Nanobody variants against an adenine-specific DNA methyltransferase

The starting design is a 123-residue nanobody (VHH) that sits against helices and loops of its target, a site-specific DNA-methyltransferase (adenine-specific) from Actinomycetes. All structures and binding outcomes described here are computed, and none is measured.

Target sequence: MSQIEPYVPRRFRTYVEPFVGGGSLFLHLQPVQAVLNDACIPLVEVWRAVRDDPDGVYAEATRRPLAKEAYYAARAERGGSASERGGRFIYLNKGAFNGLYRVNLKGEFNVPWGAPKSSFIADLDNLRAISEIASTERVELMHGDFQAAMDVAGDGDFVFVDPPYVTSHNNNGFIEYNEKIFSWHDQIRLAASVRAAARRGATLLVTNARHSSISDLYAGFETVVLERPSTIAAAPGKRGRVEELLVIAKEH

Starting design: EVQLLESGGGEVQPGGSLRLSCAASGFTVSSYAMSWYRQAPGKQREWVSVIYPNGNTEYAESVKGRFTISRDNAKNTLYLQMSSLRAEDTAVYYCVRREIPLFLSDPDEGNYWGQGTLVTVKP

A model of the two together, with the target as the first chain:
């Protein structure tokens, strides 16, 4: 997030993150007032479980060895308490190929074993720190479509928008898929929502693919090219650097 | 460039007090979770205390009630006030700028460590 930080407003009212994911910017800023949303219900459950019971989540995340047989056994499990589901999510996320949580077209988590090189899964002090940050009384955790979280943002608010990267010519050749693929139509809806929030007086930072179709959706806003190491290392010997677009959306 | 420089270590009698300092440069101390860790000879490093940007603090059970973490934002400096020192508090003490990702890939991911300051509590 170091490339984003120079563009973060010095002062803002509510912090809004419609696609919170792992929440790196939220955890860095630790705002006193925030609305965090994600469409992935299991991910939001991890946030709530860590907030409410970091020790129980840690115990569940670390009770199994990080090994192929244990990974597939955990992947086959269903149900359990909030802490058990949250801990299992963290375990599976560490063991998964490319460390990516996703579900197939039937809503099932089906990511193969990734053979990670480290046996490290989680740190209890880290989870306790997240619990403290997320328990701040004005931090709200939501789940659902991004629009509900975007609608919160108005005058003086700061929004960080980090959606799944999809372009108008996106051929999804990757194994990654789920029942709610973020479509090109969703990109169009998102861009309209960003413009509407900017007109309400919010400042928004939007990250997305560096592609002309994305640039066109955000025409009229300032853009900056970002570079970062590839988060997907599927090809041997490929160290990939990816370029991303940062859109700075605000009214004067 | 991020730098953390610890000072204030030394020898002390059991029951005594010391105040450790960590002068930070290249970033604003109040914008990060700042921690103290320690490592006794031949032992693994252990967490001691943390102060978060919002000012909340946490302590390891072994030091709770005896140690106080604080910061001075004007001096960009982190402190550890240690009292009622015991022989088992003998260690090299490290100032650490913590990163707090939800999905931590290794225990030191994104952390910056100082070089340490030695505290010796005489038997």
């Amino acid at each position: 997030m170091s490339q984003i930080e120079p563009y973060v407003p010095r002062r803002f009212r509510t912090y809004v993150e419609p696609f919170v994911g792992g929440g790196s910017l939220f955890l860095h800023l630790q705002p006193v007032q925030a609305v965090l949303n994600d469409a992935c219900i299991p991910l939001v459950e991890v946030w709530r479980a860590v907030r409410d019971d970091p020790d129980g989540v840690y115990a569940e995340a670390t009770r199994r060895p990080l090994a192929k047989e244990a990974y597939y056994a955990a992947r086959a499990e269903r149900g359990g308490s909030a802490s058990e589901r949250g801990g299992r999510f963290i375990y599976l996320n560490k063991g998964a190929f490319n460390g990516l949580y996703r579900v197939n077209l039937k809503g099932e988590f089906n990511v193969p074993w990734g053979a990670p090189k480290s046996s490290f899964i989680a740190d209890l002090d880290n989870l306790r720190a997240i619990s403290e940050i997320a328990s701040t009384e004005r931090v709200e955790l939501m789940h659902g479509d991004f629009q509900a979280a975007m609608d919160v943002a108005g005058d003086g608010d700061f929004v960080f928008v980090d959606p799944p990267y999809v372009t108008s010519h996106n051929n999804n050749g990757f194994i990654e898929y789920n029942e709610k693929i973020f479509s090109w139509h969703d990109q169009i809806r998102l861009a309209a929502s960003v413009r509407a929030a900017a007109r309400r007086g919010a400042t928004l930072l939007v990250t997305n693919a560096r592609h002309s179709s994305i640039s066109d959706l955000y025409a009229g806003f300032e853009t900056v090219v970002l570079e970062r190491p590839s988060t997907i290392a599927a090809a041997p010997g490929k160290r990939g650097r990816v370029e991303e677009l940062l859109v700075i959306a605000k009214e004067h | 460039e991020v730098q953390l420089l610890e000072s204030g270590g030394g020898e002390v009698q059991p029951g005594g007090s010391l105040r450790l300092s960590c002068a930070a440069s290249g970033f604003t101390v109040s914008s990060y979770a700042m921690s103290w860790y320690r490592q006794a000879p031949g032992k693994q490093r252990e967490w001691v205390s943390v102060i978060y940007p919002n000012g909340n603090t946490e302590y390891a059970e072994s030091v709770k009630g005896r140690f106080t973490i604080s910061r001075d934002n004007a001096k960009n400096t982190l402190y550890l006030q240690m009292s009622s020192l015991r022989a088992e508090d003998t260690a090299v003490y490290y100032c650490v700028r913590r990163e707090i990702p939800l999905f931590l890939s290794d225990p030191d991911e994104g952390n910056y460590w100082g070089q340490g300051t030695l505290v010796t509590v005489k038997p």

Numbering runs sequentially along each chain, without an antibody scheme. The binder's third binding loop, CDR3, lays Ile100, Leu102 and Phe103 against a largely hydrophobic target surface that includes Leu43, Val46, Trp47, Phe89 and Ile130. CDR2 reaches the target's Gln30, Ala129 and Glu132, while CDR1 meets its His28. Each step changes the running best, initially this design, and is compared with it.

Step 1. The binder receives Asn56→Tyr and Leu104→Asp. Asn56 in CDR2 hydrogen-bonds to target Glu132, and Leu104 in CDR3 rests on target Phe120 and Asn126. Predicted affinity decreases, so the starting design stays. Neither new side chain can be placed reliably. A charge beside an aromatic ring and the loss of a compact hydrogen-bond donor are both plausible costs.

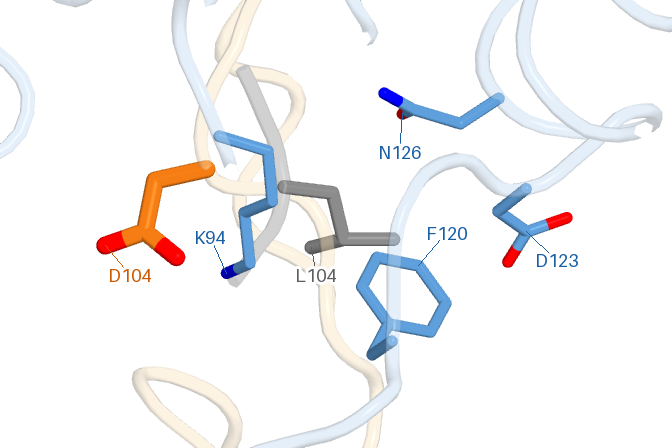
Leu104→Asp, with the old side chain in gray, the new one in orange, and target Lys94, Phe120, Asp123 and Asn126 in blue. Here and below, any dashes link polar atoms that lie close in one sampled model; the text follows the consensus of the predictions, so the two can differ.

Step 2. Leu104→Arg and Pro107→Trp replace CDR3 residues that both lean on target Phe120, with the leucine also touching Asn126. The modelled interface deteriorates, and the pair is dropped. The new arrangement is uncertain, but this patch may prefer modest nonpolar side chains, or the loop may need proline's rigidity.

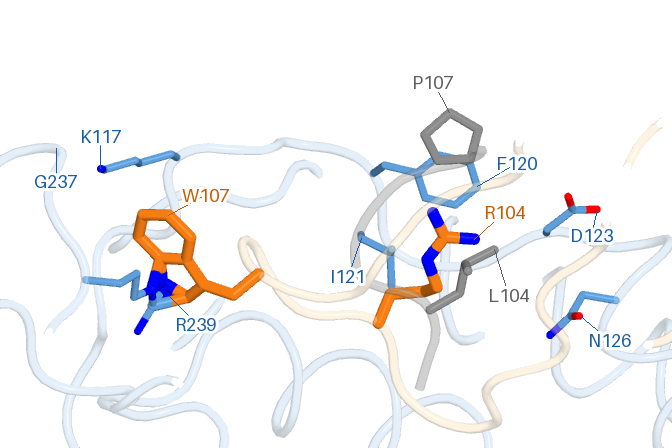
Leu104→Arg and Pro107→Trp, with target residues including Phe120, Ile121, Asp123 and Asn126.

Step 3. Leu102→Tyr comes with Pro107→Val. Leu102 nestles among target Gly22, Val46, Trp47 and Ile130, while Pro107 touches target Phe120. Predicted affinity is lower, and neither change is kept. There is no dependable pose to inspect. Tyrosine may be too large and polar for the leucine's niche, although removing the proline could also contribute.

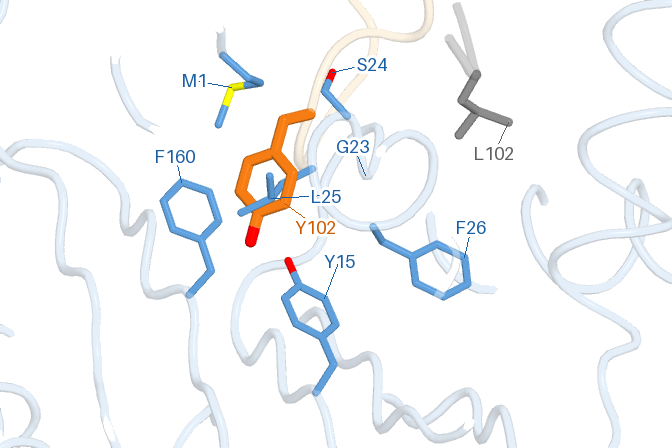
Leu102→Tyr, laid onto the earlier design's pose, with target residues including Gly23, Ser24, Leu25 and Phe26.

Step 4. The sole change is Asn56→Asp, at the CDR2 residue that lies against target Glu132 and hydrogen-bonds to it. Predicted affinity decreases, so asparagine stays. The aspartate's position is unresolved, but chemistry suggests a reason: it keeps nearly the same shape while trading a hydrogen-bond donor for a negative charge beside a glutamate.

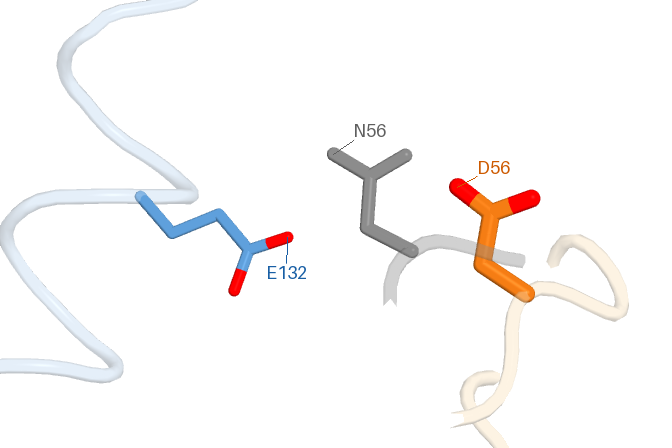
Asn56→Asp, with target Glu132.

Step 5. Tyr32→Ser removes the CDR1 ring that touches target His28, and Leu102→Arg replaces the leucine beside target Val46, Trp47 and Ile130. The modelled interface deteriorates, leaving the running best as it is. No trustworthy contacts emerge for either residue. Burying arginine's charge among hydrophobic groups is probably costly, though the missing ring may matter too.

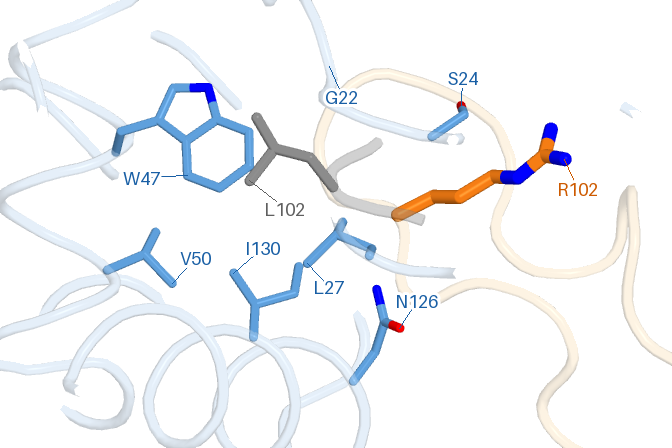
Leu102→Arg, with target residues including Gly22, Trp47, Val50 and Ile130.

Step 6. CDR2 takes Pro53→Arg and Glu58→Leu. Pro53 touches target Gln30, and Glu58 lies near the like charge of target Glu132. Predicted affinity is far higher, and this variant becomes the running best. Arg53 forms a salt bridge with target Glu5, hydrogen-bonds to the side chain and backbone of His28, and lies along Leu29 and Gln30, its own backbone bonding to Gln30. Leu58 only grazes target Glu132, while binder Tyr52 gains contact with target Gln30 and Ile133. The new polar bonds and relief of charge repulsion could both help, and their shares cannot be separated.

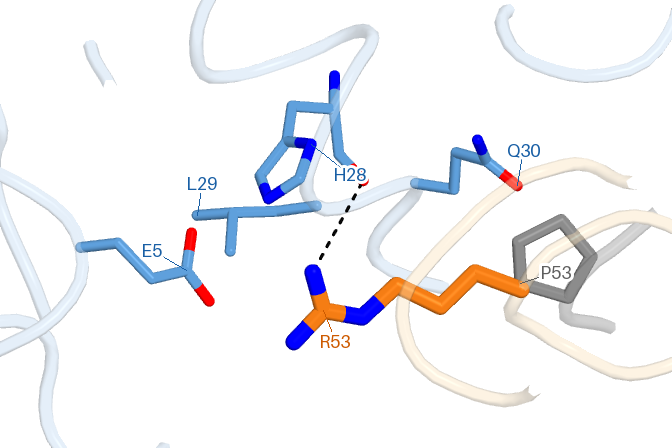
Pro53→Arg, with target Glu5, His28, Leu29 and Gln30.

Step 7. Ser105→Ala and Glu109→Gly alter CDR3. Ser105 hydrogen-bonds through its backbone to target Lys94, whereas Glu109 has no lasting contact with the target. Predicted affinity increases, and both changes are carried forward. Ala105 keeps the backbone bond, which needs no hydroxyl, and Gly109 also lacks a steady partner. Elsewhere, the binder's framework Trp47 loses contact with target Asp125, as does its Tyr52 with target Gln30. These contacts do not explain the gain.

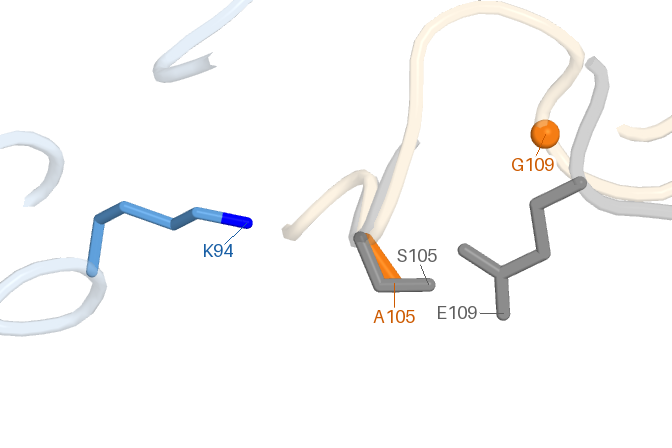
Ser105→Ala and Glu109→Gly, with target Lys94.

Step 8. Tyr52→Leu replaces a CDR2 ring resting against target Glu132 and Ile133. The modelled interface improves, making this the running best. Leu52 keeps the same partners. Binder Trp47 returns to target Asp125, and binder Asn56 regains its contact and hydrogen bond with Glu132, while binder Asn54 leaves target Val32. The smaller side chain may let its neighbors settle better against this helix.

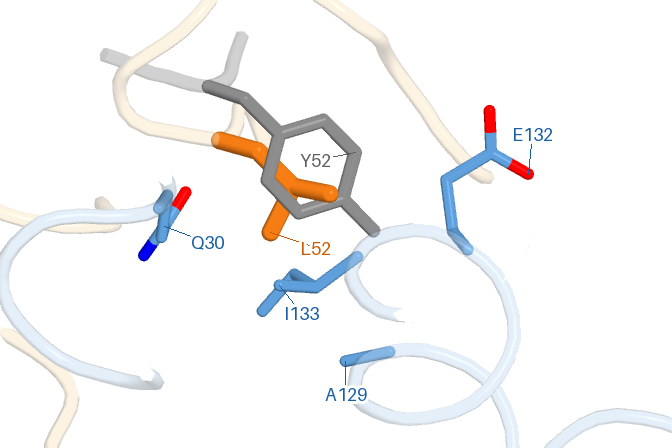
Tyr52→Leu, with target Gln30, Ala129, Glu132 and Ile133.

Step 9. Ser31→Gln lengthens a CDR1 residue that just brushes target His28. Predicted affinity is essentially unchanged, and serine is retained. Glutamine makes the same glancing contact, suggesting that its extra reach finds little to engage at this edge of the interface.

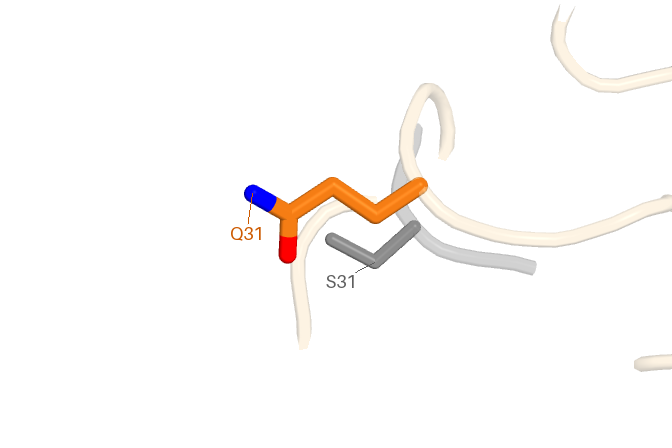
Ser31→Gln, with no target residue close enough to be drawn.

Step 10. Ser31→Ile is paired with Arg53→Met. Ser31 skims target His28, while Arg53 in the running best hydrogen-bonds to that residue's backbone and lies along target Leu29 and Gln30. Predicted affinity is lower, so the variant is set aside. Ile31 scarcely reaches target Glu5 and His28. Met53 keeps the Leu29 and Gln30 contacts, including the backbone bond to Gln30, but loses the bond to His28. That loss need not be the cause, since a hydrophobic isoleucine at a polar edge could itself be unfavorable.

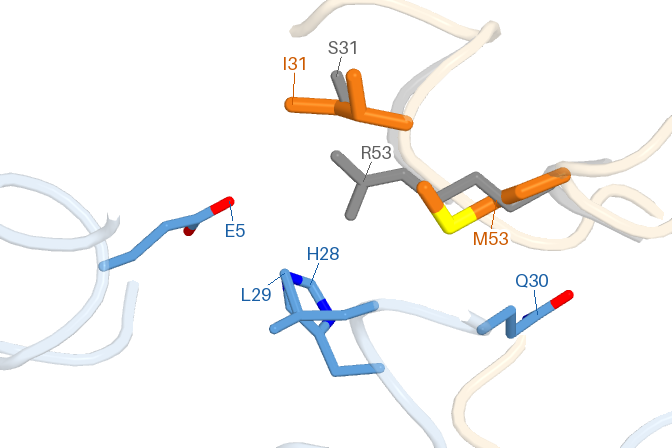
Arg53→Met and Ser31→Ile, with target Glu5, His28, Leu29 and Gln30.

Step 11. The changes are Leu58→Asp in CDR2 and Pro101→Leu in CDR3. Leu58 by now rests on target Arg128 and Ala129, and the backbone of Pro101 hydrogen-bonds to target Asn126. The modelled interface deteriorates, and the running best stands. Asp58 finds no stable partner, while Leu101 keeps the backbone bond and touches target Ser24. The whole binder shifts: its Ser31 and Arg53 gain hydrogen bonds to target Gln30, its Leu52 moves from target Glu132 to Asp125, and its Tyr32 and Trp47 part from target His28 and Asp125, respectively. Returning an acid to the vicinity of Glu132 may be responsible, as may loosening CDR3.

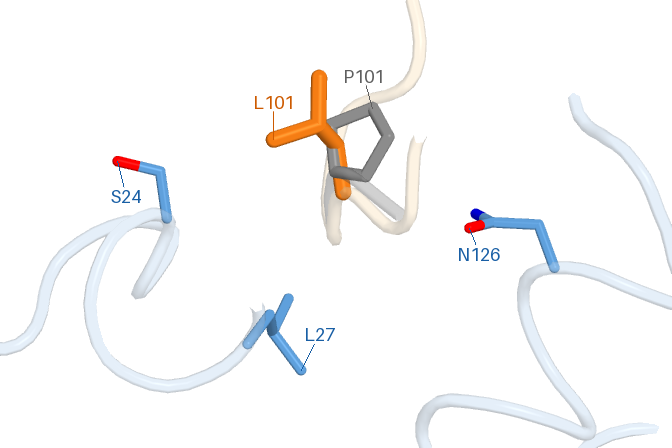
Pro101→Leu, with target Ser24, Leu27 and Asn126.

Step 12. Pro101→Leu now accompanies Arg98→His in CDR3. Arg98 forms a salt bridge with target Asp125 and, like the Pro101 backbone, hydrogen-bonds to target Asn126. Predicted affinity decreases, and both changes are discarded. His98 hardly reaches Asp125, and Leu101 again keeps its backbone bond and meets target Ser24. Binder Ile100 gains target Leu27, while binder Phe103 loses target Ile90. The broken salt bridge is a likely cost, but both variants carrying Leu101 fare worse, so the proline may also matter.

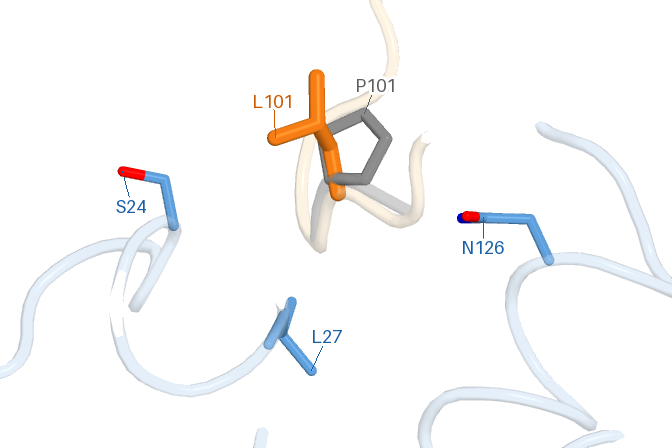
Pro101→Leu in this variant, beside target Ser24, Leu27 and Asn126.

Step 13. CDR3 receives Phe103→Ser and Ala105→Asn. Phe103 sits among target Gly22, Leu43, Phe89, Ile90 and Asn93, and the Ala105 backbone bonds to target Lys94. Predicted affinity is far lower, and the running best is retained. Neither replacement can be located with confidence. A small polar serine probably leaves the ring's hydrophobic site unfilled, although the asparagine's effect is not isolated.

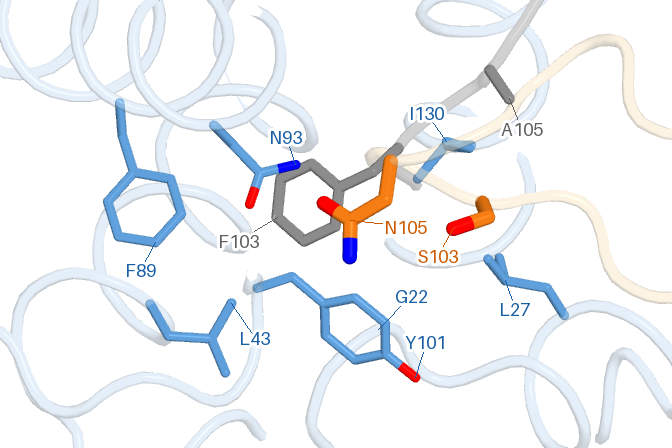
Phe103→Ser and Ala105→Asn, laid onto the earlier design's pose, with target residues including Gly22, Leu43, Phe89 and Asn93.

Step 14. Arg53→Val and Ala105→Pro replace the arginine along target His28, Leu29 and Gln30 and the alanine whose backbone bonds to target Lys94. Predicted affinity stays about level, and neither change is adopted. Val53 holds only its contact and backbone bond with Gln30. Pro105 merely brushes Lys94, and binder Leu104 loses contact with target Asp123. The lost interactions, including the bond to His28, may therefore be dispensable, or a stiffer CDR3 may compensate for them.

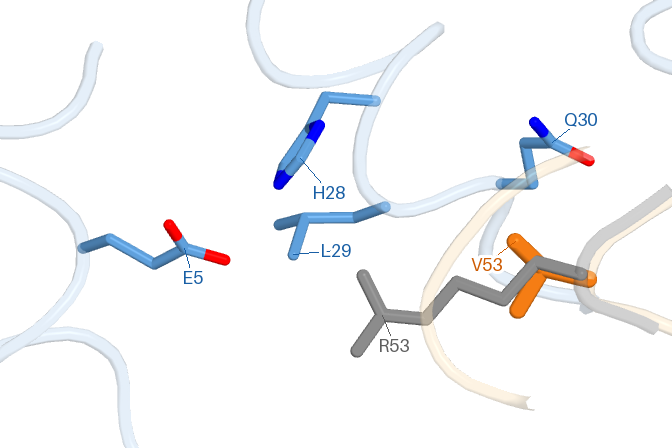
Arg53→Val, with target Glu5, His28, Leu29 and Gln30.

The best design overall is that of step 8, carrying Tyr52→Leu, Pro53→Arg, Glu58→Leu, Ser105→Ala and Glu109→Gly. Its predicted affinity is far higher than the starting design's, and its interface is modelled with confidence.

Final design: EVQLLESGGGEVQPGGSLRLSCAASGFTVSSYAMSWYRQAPGKQREWVSVILRNGNTLYAESVKGRFTISRDNAKNTLYLQMSSLRAEDTAVYYCVRREIPLFLADPDGGNYWGQGTLVTVKP

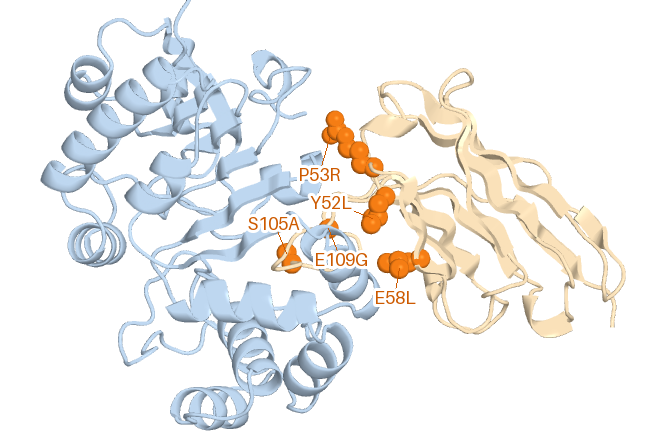
The whole final complex, with the target in pale blue, the binder in pale orange, and side chains that differ from the start as orange spheres.

Against this target, the predictions favor a hydrophobic CDR3 core: aliphatic residues at binder positions 100, 102 and 104, an aromatic ring at 103, and prolines retained at 101 and 107. Beside this core, binder Arg98 supplies a positive partner for target Asp125. Variants with a charge at 102 or 104, tyrosine at 102 or serine at 103 all have lower predicted affinity, though each also carries a second change.

In CDR2, the predictions favor leucine over tyrosine at 52, a neutral hydrogen-bond donor at 56 and a nonpolar side chain at 58. Arginine suits position 53, where the backbone bonds to target Gln30, but valine appears tolerated alongside Pro105. The clearest thing to avoid in this loop is an acidic side chain facing target Glu132, at position 56 and probably also at 58.